The target was an acyl carrier protein from Pseudonocardiaceae.

Target sequence: MTREDLSAAVVEELAAELTLGEHQVADTDELTGLPGSGSVQLLRVAARLERRFDIEFSDQGLFEAKTVGELTALVAEGLSVRGGA

Starting antibody Fv, with heavy (HC) and light (LC) chains each numbered sequentially: VH: DVQLQESGPSLVKPSQTLSLTCSVTGDSISSRSWSWIRKFPGNRLEYMGYVGDEGYTYYNPSLKSRISITRDTSKNQYYLDLNSVTTEDTATYYCANDRFDYWGQGTLVTVSA VL: DIVLTQSPATLSVTPGNSVSLSCRASQSIEDFFHWYQQKSHESPRLLIKYANRLASGIPSRFRGRGRGTRFRLSINSVETEDFGMYFCQQSYSHPVTFGGGTKLEIK

Structure prediction before any mutation:
């Protein structure tokens, strides 16, 4: 699974939760700056990503991730500690 | 344990379609992505593409419209079709899971007139 | 496509000595980088994932380092079972690409 694939999945989950088009979500966008974002919405996205990839985010990682790209990096970190590449 | 096994012809004539099967045991193919990779003479590896969840596919642009990867979840198999082959398609073909931690043993396919 | 350049092409070593293999990417791939071993008549075997994480069942004498564009694989005290081909691979962007390989052979 490539970083490109992970980014596409993160964008898809954010767009679905916030009722946005995927073109409205860029890697550099701040998570809190996305239209419709809030603590509940972002936690629901995180939970969906955990289920989709069978990973577990740390509380510190979720707190520190500020951009869409940083959330993607957090998914990659979760994958790196379980089996496979 | 997941196991993958390639099967198909070892000799294909130029301009024909190369067709291979990967049989998967120890996991269901319906919920994951499954890849084809080939190794040319001279040890060059090329990622060919995958078939994934809901039948979505990715194909390496180097293969353009010549490649098709399909699956049959009832048989727990997925397939490679490579059209219009030339001698430059001679390679060992591998199937592998999406994490590349399980590979088939590989099958040599020679394209020769 | 992201090009991975491995060096050296061939590395001759006496068992018990240590070696280092290099792989360079044509652009930053962060740590979306992996090492594989392939022995004669075998399929590729995942050794190192995400630049520095040992794959399941791989001996601790293997060690991966790097981030960005430059990566190394070290093998401390090479065993006779370690001879064969070594490939690097990036998973940063499509298409997934591999390096040209380094042959590790007995001196």
């Amino acid at each position: 699974m490539t970083r490109e694939d992970l980014s596409a999945a993160v964008v898809e989950e954010l767009a679905a939760e916030l009722t946005l088009g995927e073109h409205q979500v860029a890697d550099t966008d701040e998570l809190t700056g996305l239209p419709g974002s809030g603590s509940v919405q972002l936690l629901r996205v995180a939970a969906r990503l955990e289920r989709r990839f069978d990973i577990e985010f740390s509380d510190q990682g979720l707190f520190e991730a500020k951009t869409v790209g940083e959330l993607t990096a957090l998914v990659a970190e979760g994958l790196s500690v379980r089996g496979g590449a | 344990d997941v196991q993958l096994q390639e099967s198909g012809p070892s000799l294909v004539k130029p301009s024909q379609t190369l067709s291979l099967t990967c049989s998967v045991t120890g996991d269901s193919i319906s919920s994951r992505s499954w890849s084809w990779i080939r190794k040319f003479p001279g040890n060059r590896l090329e990622y060919m593409g995958y078939v994934g969840d809901e039948g979505y596919t990715y194909y390496n642009p180097s293969l353009k419209s010549r490649i098709s990867i399909t699956r049959d979840t009832s048989k727990n198999q997925y397939y490679l079709d490579l059209n219009s082959v030339t001698t430059e398609d001679t390679a060992t073909y591998y199937c592998a899971n999406d994490r590349f931690d399980y590979w088939g043993q590989g099958t040599l396919v020679t394209v020769s007139a | 496509d992201i090009v991975l350049t491995q060096s050296p092409a061939t590395l001759s070593v006496t068992p018990g000595n240590s070696v280092s293999l290099s792989c360079r990417a044509s652009q930053s791939i962060e740590d979306f980088f992996h090492w594989y071993q392939q022995k004669s008549h075998e399929s590729p075997r995942l050794l190192i994932k995400y630049a520095n994480r040992l794959a399941s069942g791989i001996p601790s004498r293997f060690r991966g380092r790097g981030r960005g564009t430059r990566f190394r694989l070290s093998i401390n005290s090479v065993e006779t079972e370690d001879f064969g081909m070594y490939f690097c691979q990036q998973s940063y962007s499509h298409p997934v690409t591999f390096g040209g390989g380094t042959k590790l052979e007995i001196k």

Structures and outcomes alike were computed rather than measured, with each shift in binding reflecting how a structure prediction model rated that variant's interface.

The first step, LC H94N in CDR-L3, was predicted to improve binding. Histidine had rested against target Thr2 and Asp5, hydrogen bonding to Asp5 and, through its backbone, to Glu4. Asparagine kept those bonds and added a hydrogen bond to Thr2, suggesting that a compact amide suited this polar patch. The variant became the template.

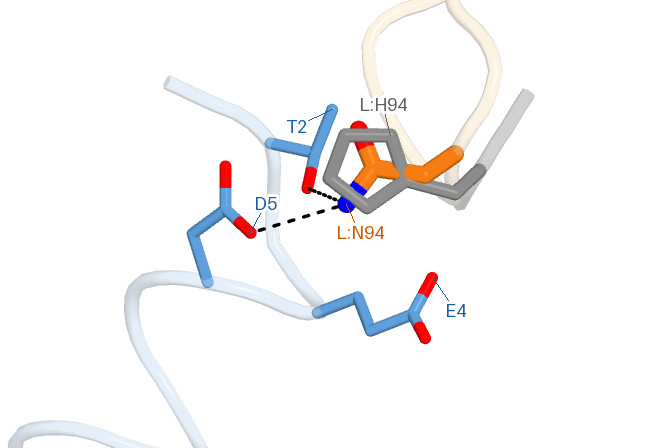
LC H94N beside target Thr2, Glu4 and Asp5, with the old side chain gray, the new one orange and target residues blue. Throughout, dashed lines are the polar contacts of just the one model drawn; some don't hold up in repeat predictions, and the text doesn't count them.

Next came HC D53H with LC Y92W, and the modelled interaction got stronger. HC His53 lay against target Arg52, whereas aspartate had made no steady contact. LC Trp92, like tyrosine, leaned on target Arg3 and formed backbone hydrogen bonds with Arg3 and Glu4. Elsewhere, HC Tyr50 gained a hydrogen bond to target Asp5, although LC Glu30 lost its salt bridge to target Arg3 and HC Glu54 approached the like-charged target Glu12. Both changes were kept, their separate effects unknown.

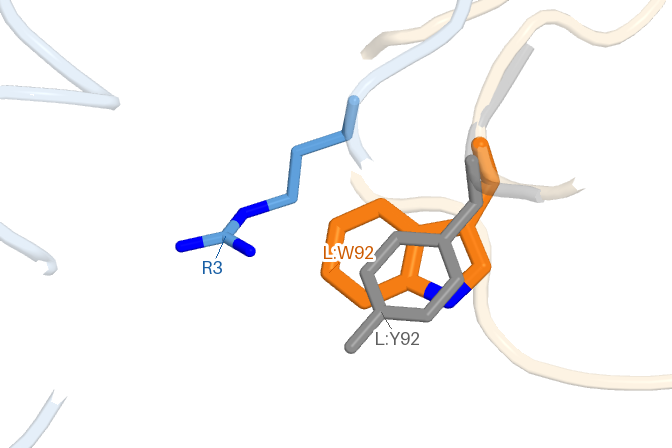
LC Y92W with target Arg3.

Pairing LC F32G with LC S91T greatly reduced predicted binding. Glycine removed the CDR-L1 ring that had covered target Arg3 and Ala76, while threonine reproduced serine's contacts with target Thr2 and Arg3. Target Glu4 also traded its backbone bond with LC Trp92 for a hydrogen bond with LC Ser93. The missing ring was a plausible cause, though threonine's branching may have contributed. Neither change was kept.

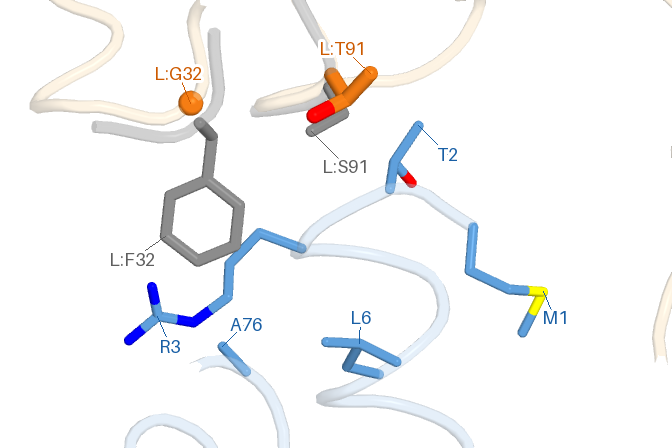
LC S91T and F32G with target Met1, Thr2, Arg3, Leu6 and Ala76.

With HC D101F in CDR-H3, the design was less likely to bind, by the model. Aspartate had touched target Gly84; phenylalanine also reached target Ala85, as did HC Tyr102. These added contacts did not explain the loss, although the target's tail may have offered a hydrophobic ring little shelter. The template kept aspartate.

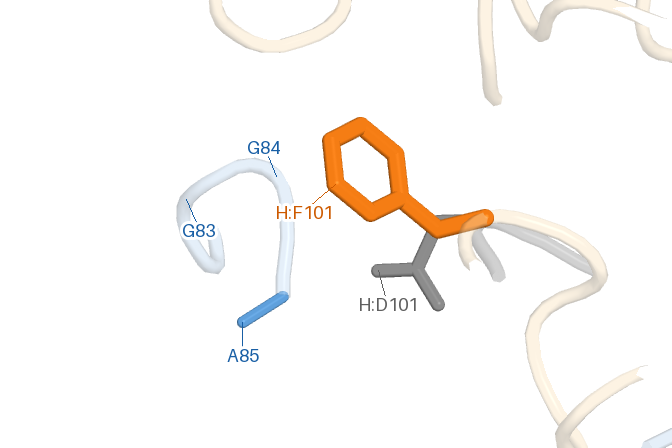
HC D101F with target Gly83, Gly84 and Ala85.

LC S91A was expected to enhance affinity. Alanine preserved the backbone hydrogen bond to target Arg3 and gave up serine's contact with target Thr2. No new contact accounted for the gain, but a small side chain without a hydroxyl may have fitted more easily where the backbones met. Alanine joined the template.

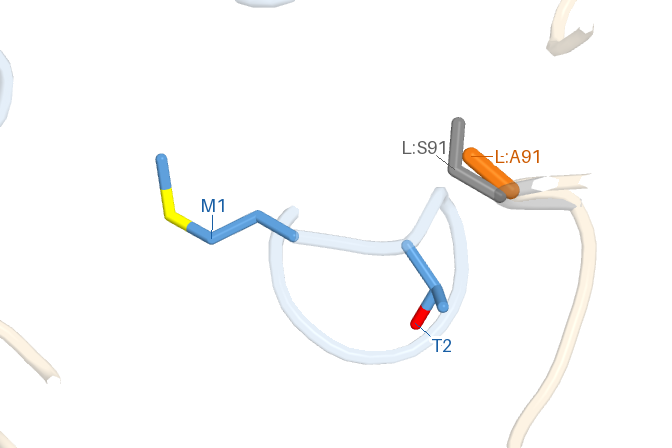
LC S91A with target Met1 and Thr2.

The combination of HC D98H, LC K49Y and LC S56E made the modelled interaction much weaker. HC His98 still held target Met1, LC Tyr49 in the framework added a hydrogen bond to the backbone of target Arg82, and LC Glu56 replaced serine's contact with target Gly84 by a salt bridge to Arg82. Meanwhile, HC Arg99 lost its bond to the backbone of target Phe53, and LC Asn94 stopped resting on target Thr2. No single change could be blamed, and all were dropped.

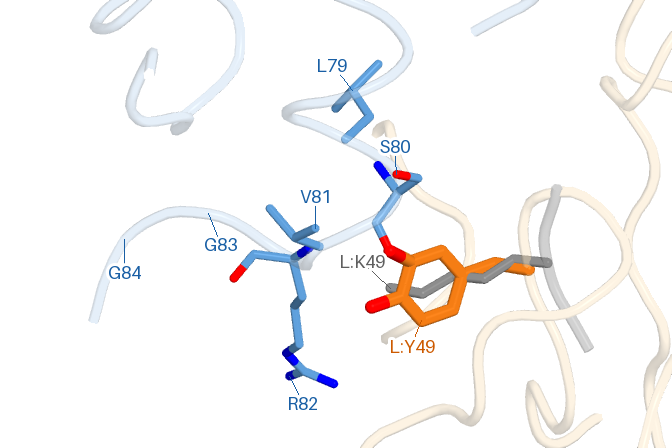
LC K49Y with target Leu79 through Gly84.

HC R32K, in CDR-H1, left predicted binding essentially unchanged. Arginine had only grazed target Arg51, Arg52 and Asp54, and lysine found no steady partner, so little seemed to be at stake in this setting. The template stayed as it was.

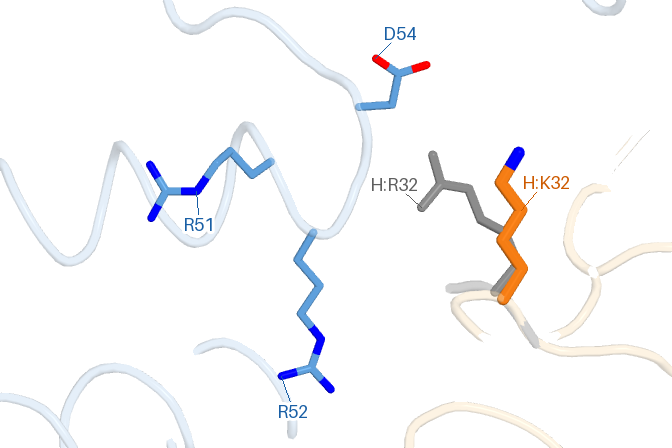
HC R32K with target Arg51, Arg52 and Asp54.

LC A91Q was predicted to impair binding severely. Glutamine kept the backbone bond to target Arg3, pressed against target Met1 and Thr2, and hydrogen bonded to the Met1 backbone. However, HC Asp98 lost its own bond to Met1, and HC Arg99 its bond to target Phe53. The longer side chain apparently intruded on the HC's hold, consistent with a site that favored small residues. Alanine remained.

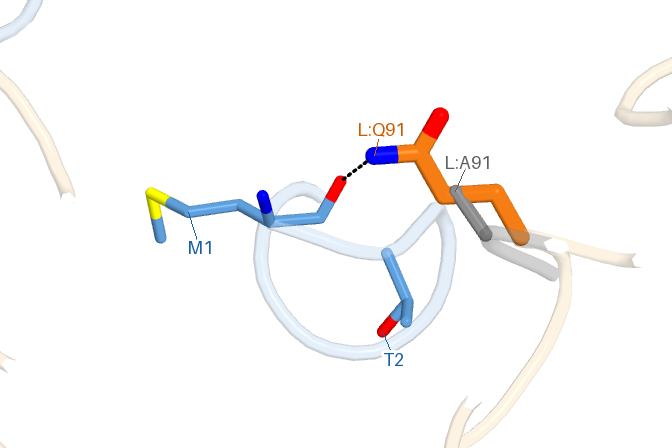
LC A91Q with target Met1 and Thr2.

After HC I29V, the design was about as likely to bind as before, by the model. Neither side chain at this CDR-H1 position made steady contact with the target, and the change was not carried forward.

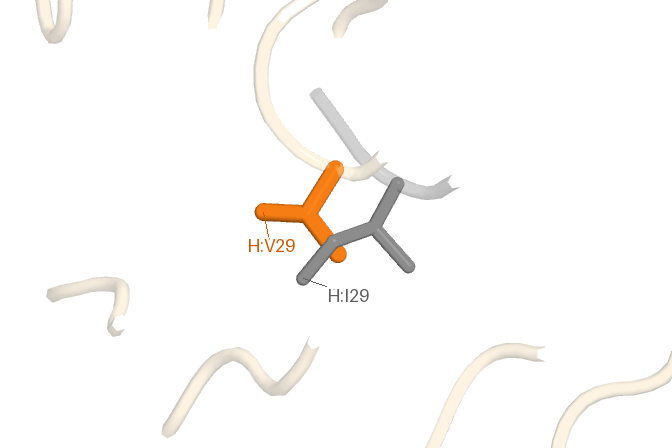
HC I29V, with no target residue close enough to be drawn.

The next step combined HC R32K, R99N and D101E, and predicted binding was improved. This time HC Lys32 formed a salt bridge with target Asp54, despite sitting near the positive target Arg82. HC Asn99 gave up arginine's contacts with target Phe53 and Leu79 and merely brushed Arg82, while HC Glu101 stayed peripheral. The unchanged HC Asp98 gained a salt bridge to Arg82. Since lysine alone had been neutral, the accompanying changes probably allowed these charge pairs to form. All three entered the template.

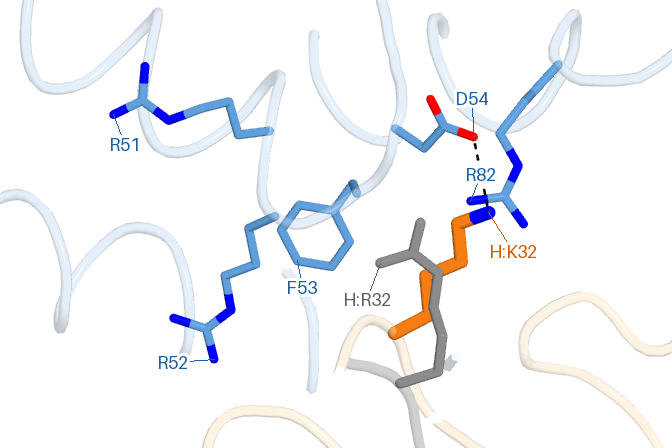
HC R32K with target Arg51, Arg52, Phe53, Asp54 and Arg82.

HC D98I was expected to reduce affinity sharply. Isoleucine retained both the backbone bond and the packing with target Met1 but could not pair with target Arg82. HC Glu101 took up a salt bridge to that arginine instead, apparently without compensating, which suggested that the placement of the negative charge mattered. Aspartate stayed.

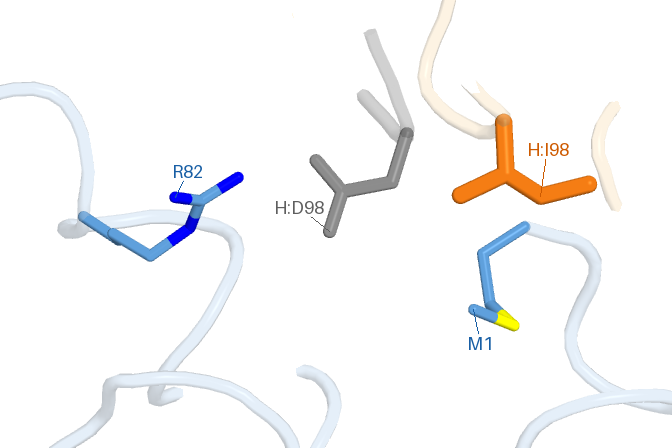
HC D98I with target Met1 and Arg82.

With HC S33H, LC F32L and LC S93A together, the modelled interaction became far weaker. HC His33 settled against target Met1 and Asp5, and LC Ala93 against target Glu4, where the serines had hardly made contact. LC Leu32 still met target Arg3 but no longer reached Ala76. As with glycine earlier, removing the ring coincided with a large loss, though again other changes could have been responsible. The set was discarded.

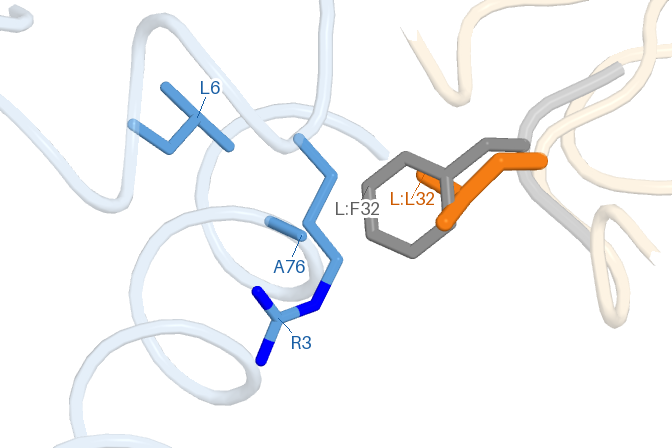
LC F32L with target Arg3, Leu6 and Ala76.

HC K32R and E101D, made alongside LC F32Y, had no clear effect on predicted binding. HC Arg32 maintained the salt bridge to target Asp54, HC Asp101 lost only glancing contacts, and LC Tyr32 spanned target Arg3 and Ala76 as phenylalanine had. Preserving charge and aromatic character seemed sufficient here. The template was retained.

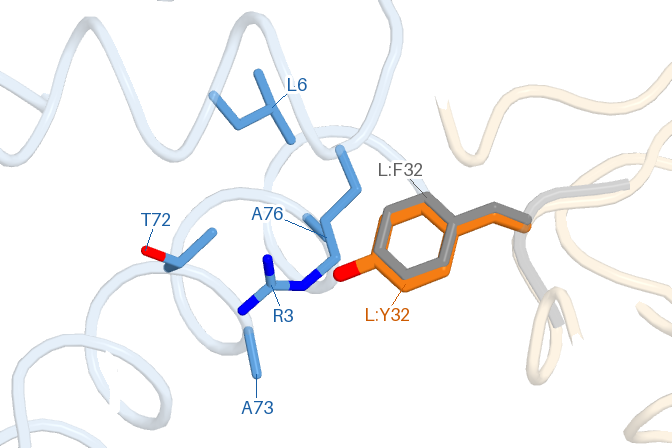
LC F32Y with target Arg3, Leu6, Thr72, Ala73 and Ala76.

LC R53K, in CDR-L2, was expected to leave affinity about the same. Lysine still lay against target Ser80 but lacked arginine's hydrogen bond to it and the contact with target Val81, implying that these contributed little. It was not adopted.

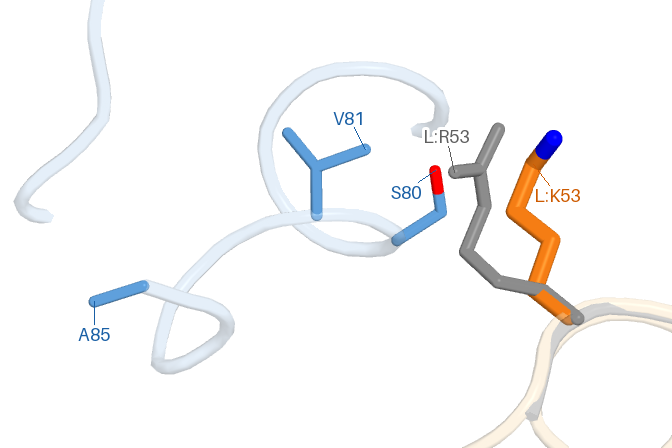
LC R53K with target Ser80, Val81 and Ala85.

The modelled interaction held steady with LC L54S. Neither leucine nor serine engaged the target consistently, and added packing between LC Lys49 and target Ser80 brought no evident benefit. The template kept leucine.

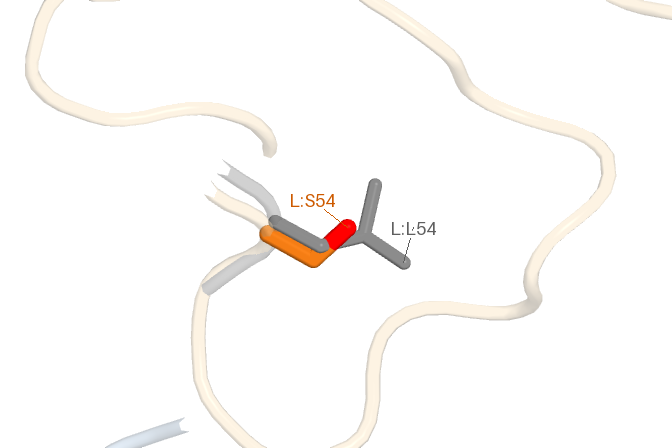
LC L54S, with no target residue near enough to be shown.

HC D98P made the design much less likely to bind, by the model. Proline kept the backbone bond to target Met1 but lost the packing against it and the salt bridge to target Arg82. HC Lys32 also eased away from target Asp54, and LC Lys49 lost its bond to the backbone of target Ser80. As with isoleucine, the missing charge was a likely cause, perhaps compounded by proline's rigidity. The change was rejected.

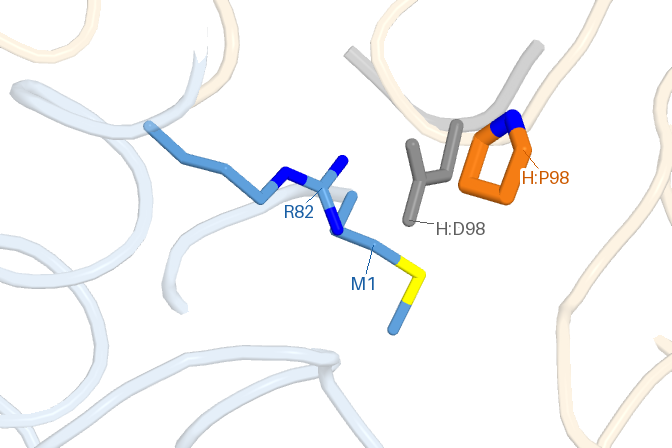
HC D98P with target Met1 and Arg82.

With LC Y50N, predicted binding was effectively unchanged. The tyrosine ring had rested on target Ser80, and asparagine hydrogen bonded to that residue instead, apparently an even trade. Tyrosine stayed in the template.

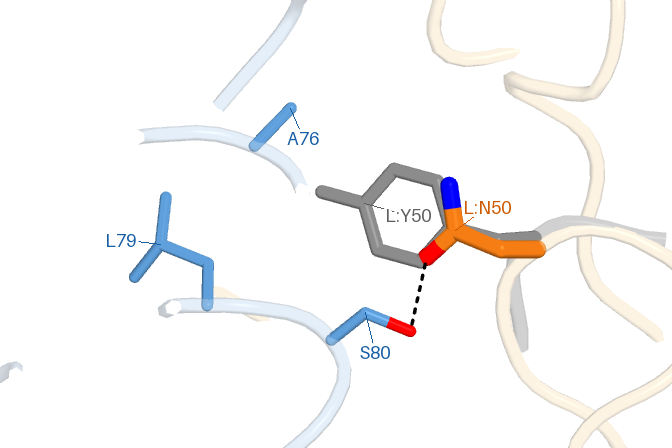
LC Y50N with target Ala76, Leu79 and Ser80.

The best design overall was the template from the tenth step, carrying HC R32K, D53H, R99N and D101E with LC S91A, Y92W and H94N. By the model, it was far more likely to bind than the starting Fv, and its interface was predicted with confidence.

Final sequence: VH: DVQLQESGPSLVKPSQTLSLTCSVTGDSISSKSWSWIRKFPGNRLEYMGYVGHEGYTYYNPSLKSRISITRDTSKNQYYLDLNSVTTEDTATYYCANDNFEYWGQGTLVTVSA VL: DIVLTQSPATLSVTPGNSVSLSCRASQSIEDFFHWYQQKSHESPRLLIKYANRLASGIPSRFRGRGRGTRFRLSINSVETEDFGMYFCQQAWSNPVTFGGGTKLEIK

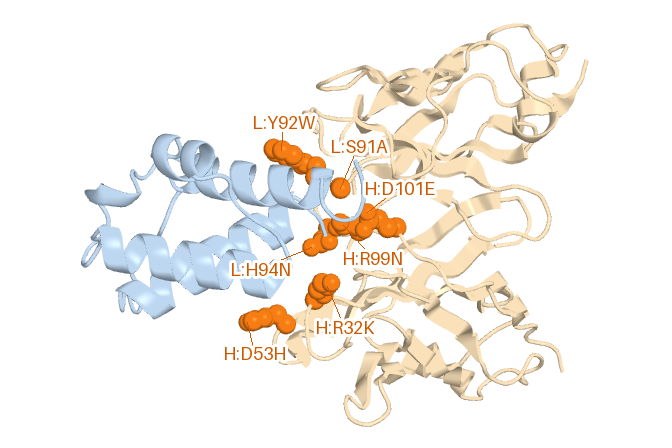
The whole final complex, with the target pale blue, the binder pale orange and side chains that differ from the start as orange spheres.

Taken together, the predictions favored a binder that held the target's N-terminal residues through backbone hydrogen bonds from CDR-L3 and HC 98. They preferred small alanine at LC 91 and a compact amide at LC 94, beside target Thr2 and Asp5. They also favored aspartate at HC 98, paired with target Arg82.

Support for other features came only from combined changes: an aromatic ring at LC 32 across target Arg3 and Ala76, tryptophan at LC 92 against Arg3, histidine at HC 53 against target Arg52, and a positive side chain at HC 32 facing target Asp54, with asparagine at HC 99. HC 29 and LC 50, 53 and 54 tolerated the replacements tried. The predictions argued against a long side chain at LC 91, a hydrophobic ring at HC 101, removing the charge at HC 98 and probably losing the ring at LC 32, even when new contacts appeared in exchange.